# A nanobody against 6-pyruvoyl tetrahydrobiopterin synthase

The target is 6-pyruvoyl tetrahydrobiopterin synthase from Acari.

Target sequence: MGTSTSSPLVYLTRIESFSACHRLHSIRLSEEENRELFGKCNNLNGHGHNYKVEVTVKGVVDRLTGMVMNLTDLKFIINDVLKQLDHKNIDKDVPYFAEKQLVSSAENIAVFIFEKMSEKLSHCVSLHSIKLYETDKNVVEYRGKFQ

Starting nanobody, numbered sequentially rather than by an antibody scheme: QVQLVESGGGLVQAGGSLRLSCAVSGRTGDVQKSGWFRQAPGKEREFVATITRAFDDTLYADSVKGRFTISRDTAKNMVFLQMNSLKIEDTALYYCAVAEITGGRPRSSPDQYAYWGQGTQVTVSS

In silico complex, binder last:
């Protein structure tokens, strides 16, 4: 809730990083289907990425502070979420993935980050998007919407 | 606009079971979470269970954990609450609710939820 009538609606992005390893594997597919679908990413010993995450929130500019929200607070919230993944094997060490037998694709990781961020952000801002870079060239964006 | 219709309430003996259903319709593209809340006469609405849409991540109130199970049918836009081992203190009006894409409130807070059903009565007798 900003000023009553005419405060700008602004999108604010913070970028953070984490490192994790994983294996692309679905228990719902045969071993041959997994090898064909995921190729090298199905290697039993897994592989790792240095992920970059762009978290975008939106809100009105507070007349008193001139901010949508404090960037130091946003940093703390993002890092609190990313600690669940950082330096972890996503498939084995992250209960959300391990217990649900979720494929640890960039798409599913972006959805996980979105959900955890939405639980922690102030009600004064809305979570707009998560953009997850698995590599410099492999990017996934999730905006919290379903078909 | 999202609309919710609960069904499945009724009278049941202590120790018995009941399954509540909630049909969710309308513009559901922004719905992120579904939940069940309950309200006994003269008391505040209390959290029962919630489930996320993406991966069915569940959270339960301590008072129902192990006895109640929340679930979804994605094909039918339905939310369910299976209630087993019912106790007299479970007697309440049960509400289905959904939350949209918003910032920061706990999944257990009624304030997280934008749309609510009319409620279905559950009465547990000894």
């Amino acid at each position: 809730m900003g000023t009553s009538t005419s405060s700008p609606l602004v999108y604010l992005t913070r970028i953070e990083s984490f490192s994790a390893c994983h294996r692309l594997h679905s228990i719902r597919l045969s071993e041959e289907e997994n090898r064909e679908l995921f190729g090298k990413c199905n290697n039993l010993n897994g592989h790792g990425h240095n992920y970059k995450v762009e978290v975008t929130v939106k809100g009105v500019v507070d007349r008193l502070t001139g901010m949508v929200m404090n960037l130091t607070d946003l940093k703390f919230i993002i890092n609190d979420v990313l600690k669940q993944l950082d330096h972890k094997n996503i498939d084995k060490d992250v209960p959300y993935f391990a217990e649900k037998q979720l494929v640890s694709s960039a798409e599913n990781i972006a959805v996980f980050i979105f959900e955890k961020m939405s639980e922690k952000l102030s009600h004064c801002v809305s979570l707009h998007s998560i953009k997850l870079y698995e590599t410099d060239k492999n990017v996934v964006e999730y905006r919290g919407k379903f078909q | 606009q999202v609309q919710l219709v609960e069904s499945g309430g009724g009278l049941v003996q202590a120790g018995g079971s009941l399954r509540l259903s909630c049909a969710v319709s309308g513009r559901t593209g922004d719905v992120q979470k579904s939940g069940w809340f309950r309200q006994a006469p003269g008391k505040e609405r209390e959290f029962v269970a919630t489930i996320t849409r993406a991966f069915d991540d569940t959270l339960y109130a301590d008072s129902v954990k192990g006895r109640f199970t929340i679930s979804r049918d994605t094909a039918k836009n339905m939310v369910f609450l299976q209630m087993n081992s019912l106790k007299i203190e479970d007697t309440a009006l049960y509400y289905c609710a959904v939350a949209e894409i918003t910032g920061g409130r706990p999944r257990s807070s009624p304030d997280q939820y934008a749309y609510w059903g009319q409620g279905t009565q559950v009465t547990v007798s000894s």

All structures and outcomes described here are model predictions, not experimental measurements.

## CDR1, CDR3 and the target's loops

Introducing D30Q and G104S is predicted to lower binding sharply. In the template, for now the starting nanobody, D30 in CDR1 forms a salt bridge with target K145, and G104 in CDR3 makes a backbone hydrogen bond with target L121. Glutamine removes the charge, and serine may restrict the backbone. The design has no reliable pose, so either could be responsible.

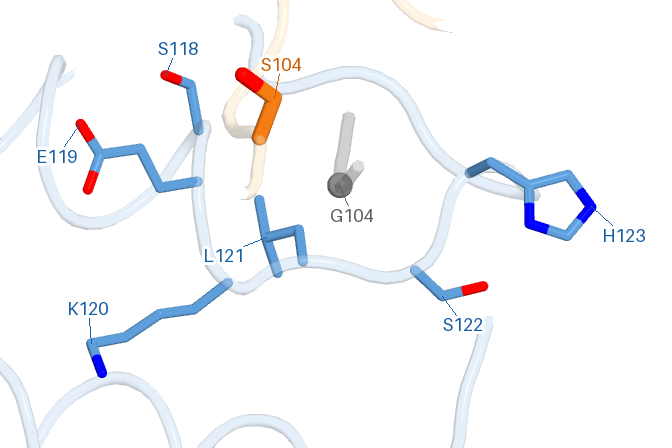
G104S, laid onto the template's pose near target L121, S122 and H123, with the old side chain gray, the new one orange and target residues blue. Each close-up shows one of several predicted models, with close polar atoms joined by dashes; the discussion ignores those that don't recur across predictions.

The design with Q32R and G104N is also predicted to bind far more weakly than the template. Q32 in CDR1 lies against target G144 and hydrogen-bonds to its backbone. Arginine would bring a positive charge near target K145, while asparagine replaces the flexible G104. Neither idea can be checked, because the model cannot place this binder with confidence.

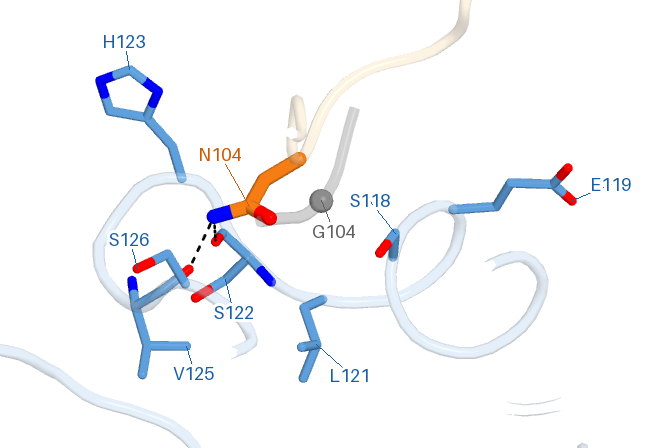
G104N beside target L121, S122, H123 and V125.

## Contacts across the three CDRs

Together, R53M and D56E in CDR2 greatly destabilize the modelled complex. The template's R53 rests against target F146, whereas D56 only grazes target K100. Arginine can lie flat on an aromatic ring, and methionine may be a poor stand-in, but no trustworthy pose emerges to confirm this.

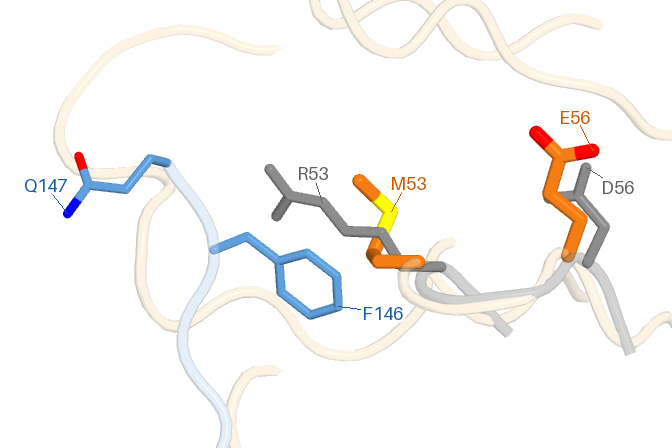
R53M and D56E, with target F146 and Q147.

Q32L with T102V seems to hurt predicted binding badly. Both replace polar side chains with hydrophobic ones: Q32 loses the amide that bonds to target G144, and T102 in CDR3, which just brushes target S118, loses its hydroxyl. The binder's position becomes uncertain, and the two effects cannot be separated.

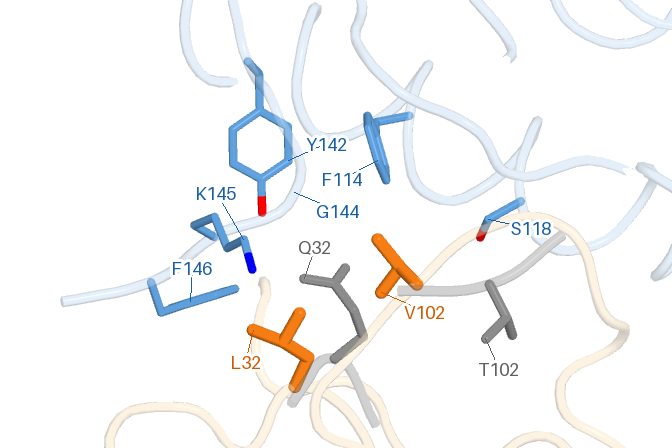
Q32L and T102V, with target F114, S118, G144 and F146.

The predicted effect of I101T and R107S, both in CDR3, is strongly detrimental. I101 sits against target F114 and G144, and R107 lies along target E119 and forms a salt bridge with it. Weakening a hydrophobic contact and removing a charge pair at once could explain why no dependable pose remains.

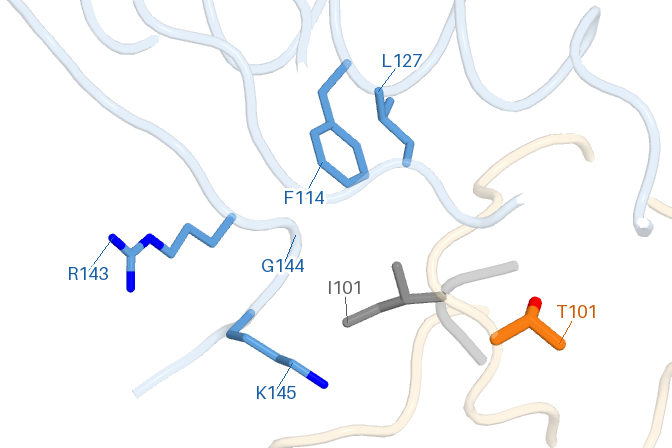
I101T near target F114, L127 and G144.

As for T52I and D57P in CDR2, the binder ends up far worse in predicted binding. T52 contacts target E115, while D57 leans on target Y96 and K100 and pairs with the lysine's charge. Isoleucine would put a greasy group beside a carboxylate, and proline cannot make the salt bridge. Both are only possible causes, since the design finds no convincing placement.

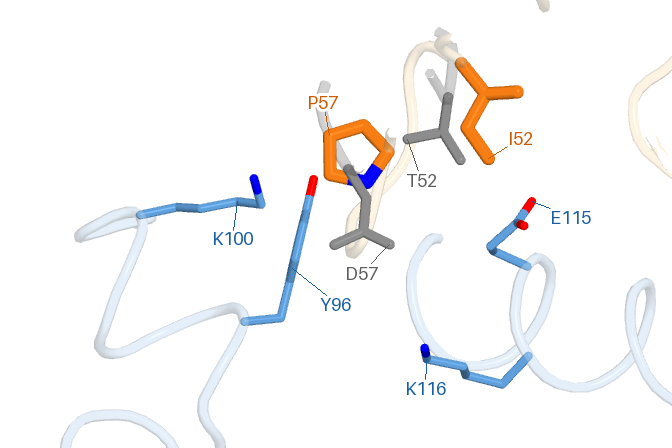
D57P and T52I, with target Y96, K100, E115 and K116.

Introducing G29S in CDR1 and I101P in CDR3 is predicted to raise binding. S29 keeps the glycine's backbone hydrogen bond with target F146. P101 still lies against target F114 but gives up the contact with G144. The contacts alone do not explain the gain, though both residues are less flexible than those they replace and may help hold the loops in shape. This design becomes the template.

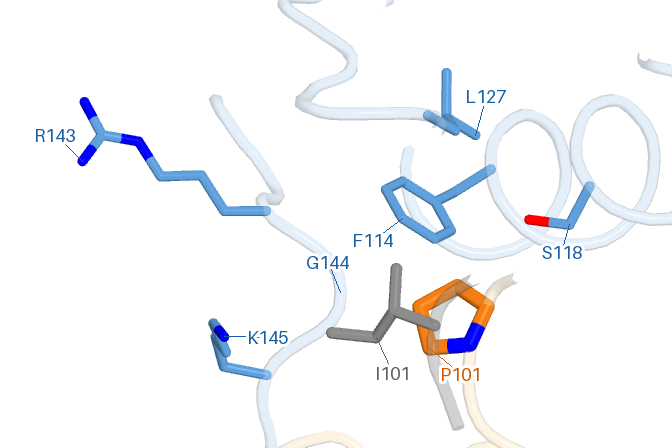
I101P beside target F114, S118 and G144.

Compared with this new template, the design with T52G and R105H is predicted to bind much more weakly. Both original residues make only glancing contacts here, T52 with target Y96 and E115, and R105 in CDR3 with target E119 and H123. Such light contacts hardly account for the loss of a reliable pose. Glycine at 52 might loosen CDR2, but that is a guess.

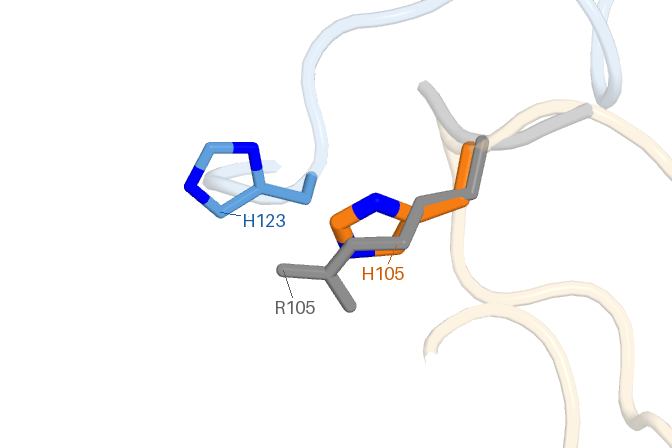
R105H next to target H123.

## CDR1 at the target's aromatic residues

Q32L and K33Y together stabilize the modelled complex. L32 gives up the glutamine's hydrogen bond but stays against target G144 and now reaches F114, a natural partner for leucine. K33 has no lasting target contact, and Y33 only skims target S118. Elsewhere, binder T102 settles against target S126, and binder R107 comes close to the like charge of target K116.

Both substitutions enter the template. Q32L is also in the poorly rated design with T102V, so its companion or the surrounding sequence appears to matter.

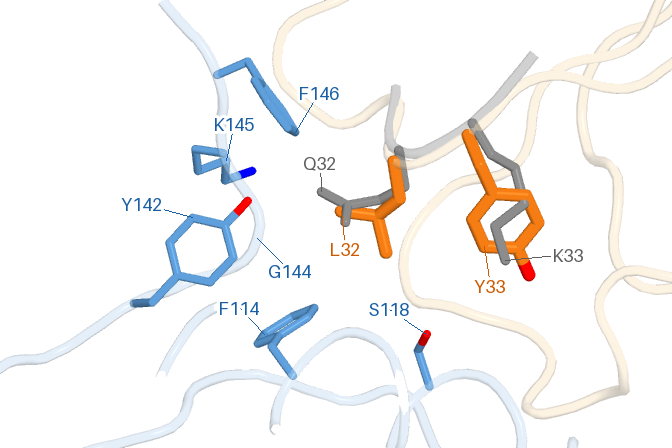
Q32L and K33Y, with target F114, S118, G144 and F146.

## The CDR3 backbone and its neighbors

R105G, on its own, seems to help predicted binding. In this template, R105 lies against target H123 and hydrogen-bonds to it. G105 instead makes backbone hydrogen bonds with target S118 and L121, and its neighbor G104 gains one with target S122, although binder T102 loses its packing against target S126.

Removing the side chain probably lets CDR3 approach closely enough to pair backbone with backbone, where the target's helix runs into a loop. R105G is carried forward.

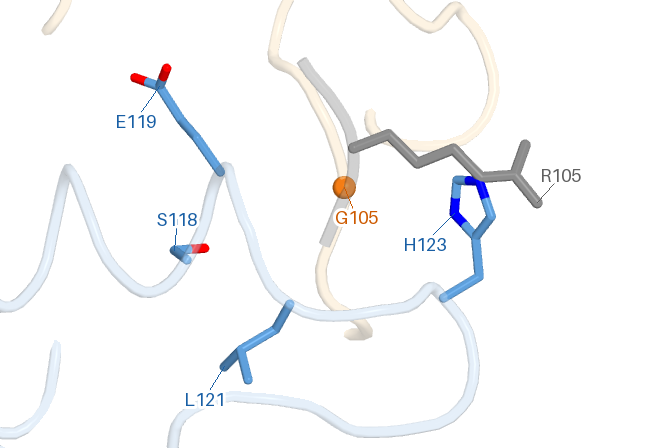
R105G beside target S118, E119, L121 and H123.

The predicted effect of S29Y and D57P is severely detrimental. S29 bonds to target F146 through its backbone, and a bulky tyrosine could disturb that approach. D57 lies against target Y96 and K100 and now forms salt bridges with both K100 and K116. As with the earlier D57P design, no credible pose results, which casts suspicion on the proline without isolating it.

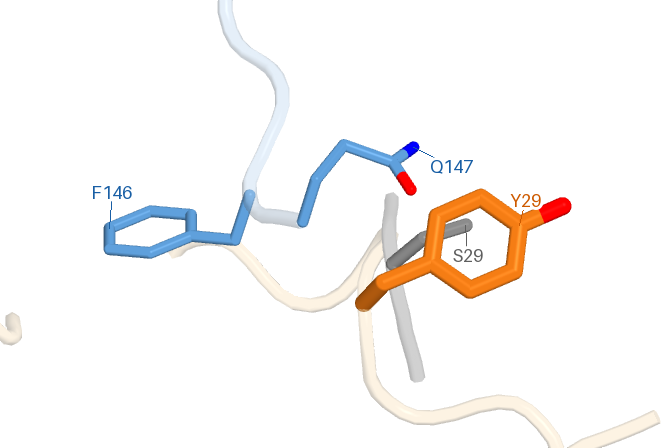
S29Y, laid onto the template's pose near target F146 and Q147.

As for D30N and G104N, the binder ends up worse in predicted binding. D30 rests on target K145 and forms a salt bridge with it, whereas neutral N30 only brushes G144 and K145. N104 lies against target L121 and S122 and still hydrogen-bonds to the backbone of S122 and V125, the glycine's partners. The lost charge pair is the more visible cost, though the asparagine at 104 may contribute.

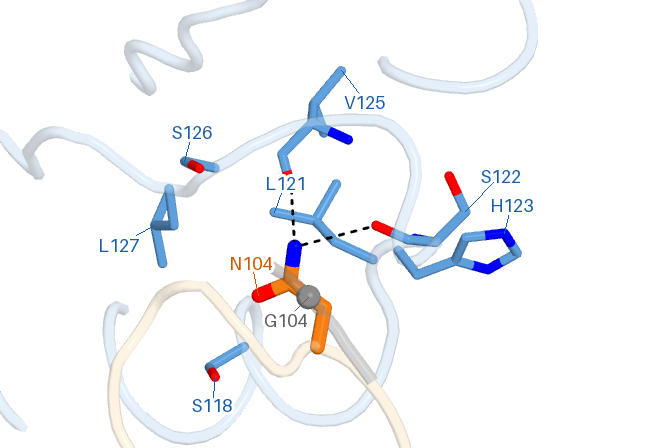
G104N among target L121, S122, H123 and V125.

Introducing Y33K and G105R, which restore the starting residues, is predicted to lower binding greatly. Y33 has no persistent contact in this template, and K33 only grazes target S118 and E119. R105 trades the glycine's backbone bonds with target S118 and L121 for faint contact with E119 and H123, although binder G104 picks up a backbone bond to L121. The loss fits the advantage already seen for glycine at 105.

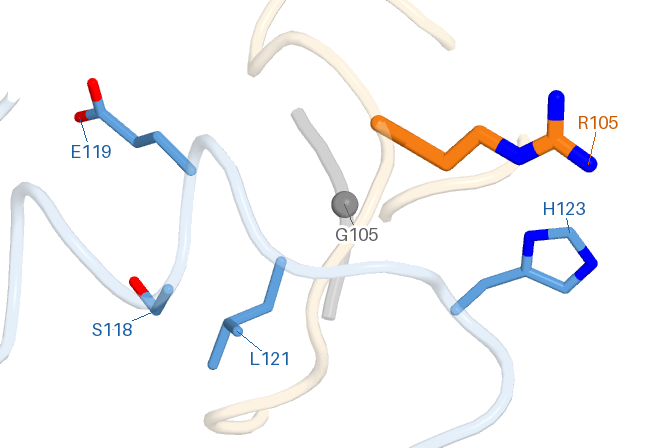
G105R beside target S118, E119, L121 and H123.

## The interface rim and CDR3

The design with S34T in CDR1 and D56G in CDR2 is predicted to bind more tightly than the template. Neither serine nor threonine at 34 makes steady contact with the target. Nor does D56 here, and G56 only just reaches target K100. The contacts do not explain the improvement, which may arise within the binder, for instance if glycine eases the CDR2 turn. Both substitutions are kept.

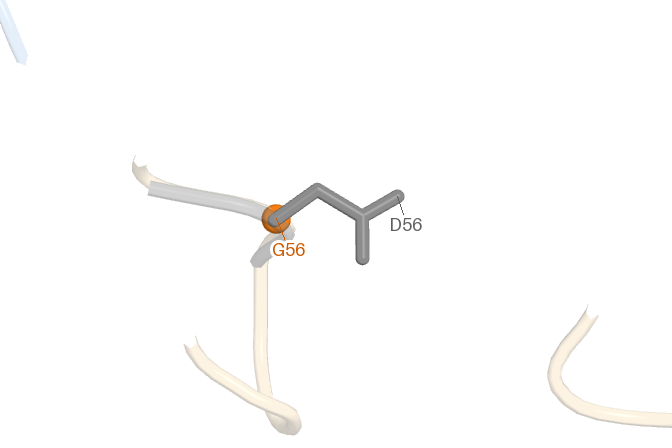
D56G, with no target residue close enough to be drawn.

T102V and G105R strongly destabilize the modelled complex. T102 lightly touches target V125 and S126, and V102 keeps only the slight contact with S126. R105 lies against target H123, but the backbone bonds from position 105 to target S118 and L121 disappear, as does the one from binder G104 to target V125.

Binder L32 shifts from target F146 to F114, which binder P101 also contacts, but this evidently does not compensate. The arginine probably holds CDR3 away from the target's backbone, though valine may add to the loss. The template stays unchanged.

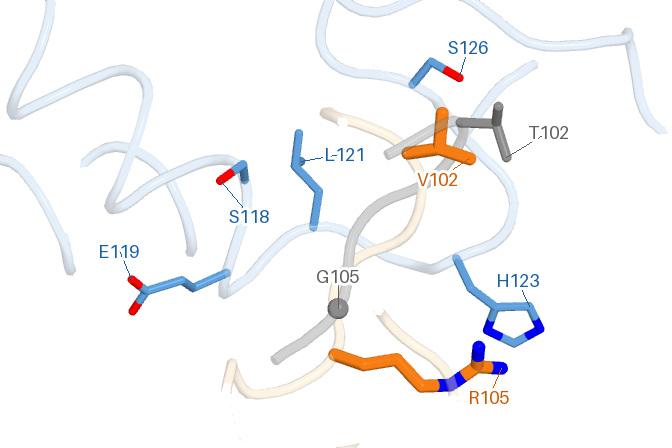
G105R and T102V, with target S118, L121, H123 and S126.

## The whole interface

The best design carries G29S, Q32L, K33Y, S34T, D56G, I101P and R105G. It is predicted to bind far better than the starting nanobody, with a confidently modelled interface.

Final sequence: QVQLVESGGGLVQAGGSLRLSCAVSGRTSDVLYTGWFRQAPGKEREFVATITRAFGDTLYADSVKGRFTISRDTAKNMVFLQMNSLKIEDTALYYCAVAEPTGGGPRSSPDQYAYWGQGTQVTVSS

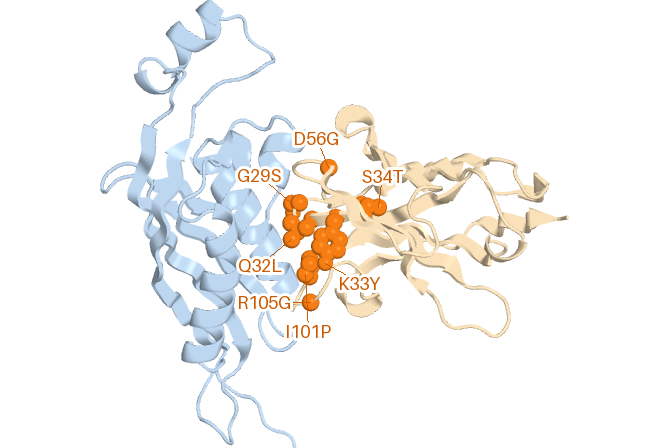
The whole final complex, with the target pale blue, the binder pale orange and the side chains that differ from the start as orange spheres.

In CDR3, the predictions favor glycines at 104 and 105, whose backbones bond to target S118, L121, S122 and V125. The evidence is clearest at 105, the only position changed alone. R107 supplies a positive partner for target E119, despite the nearby K116.

In CDR1, they favor a small residue at 29 for the backbone bond with target F146, an acid at 30 for target K145, and hydrophobic L32 against target G144 and F146. In CDR2, R53 and A54 also cover F146, polar T52 meets target E115, and acidic D57 pairs with target K100 and K116. Aromatic F55 nestles among target Y96, K100, L102, N108 and V111, but is never varied.

The predictions argue against arginine at 105 and, less directly, against side chains at 104, bulk at 29, valine at 102, replacing T52 or R53, and removing the charges at 30, 57 or 107. Those weaker warnings all come from paired substitutions, so each applies most securely to the pair tested.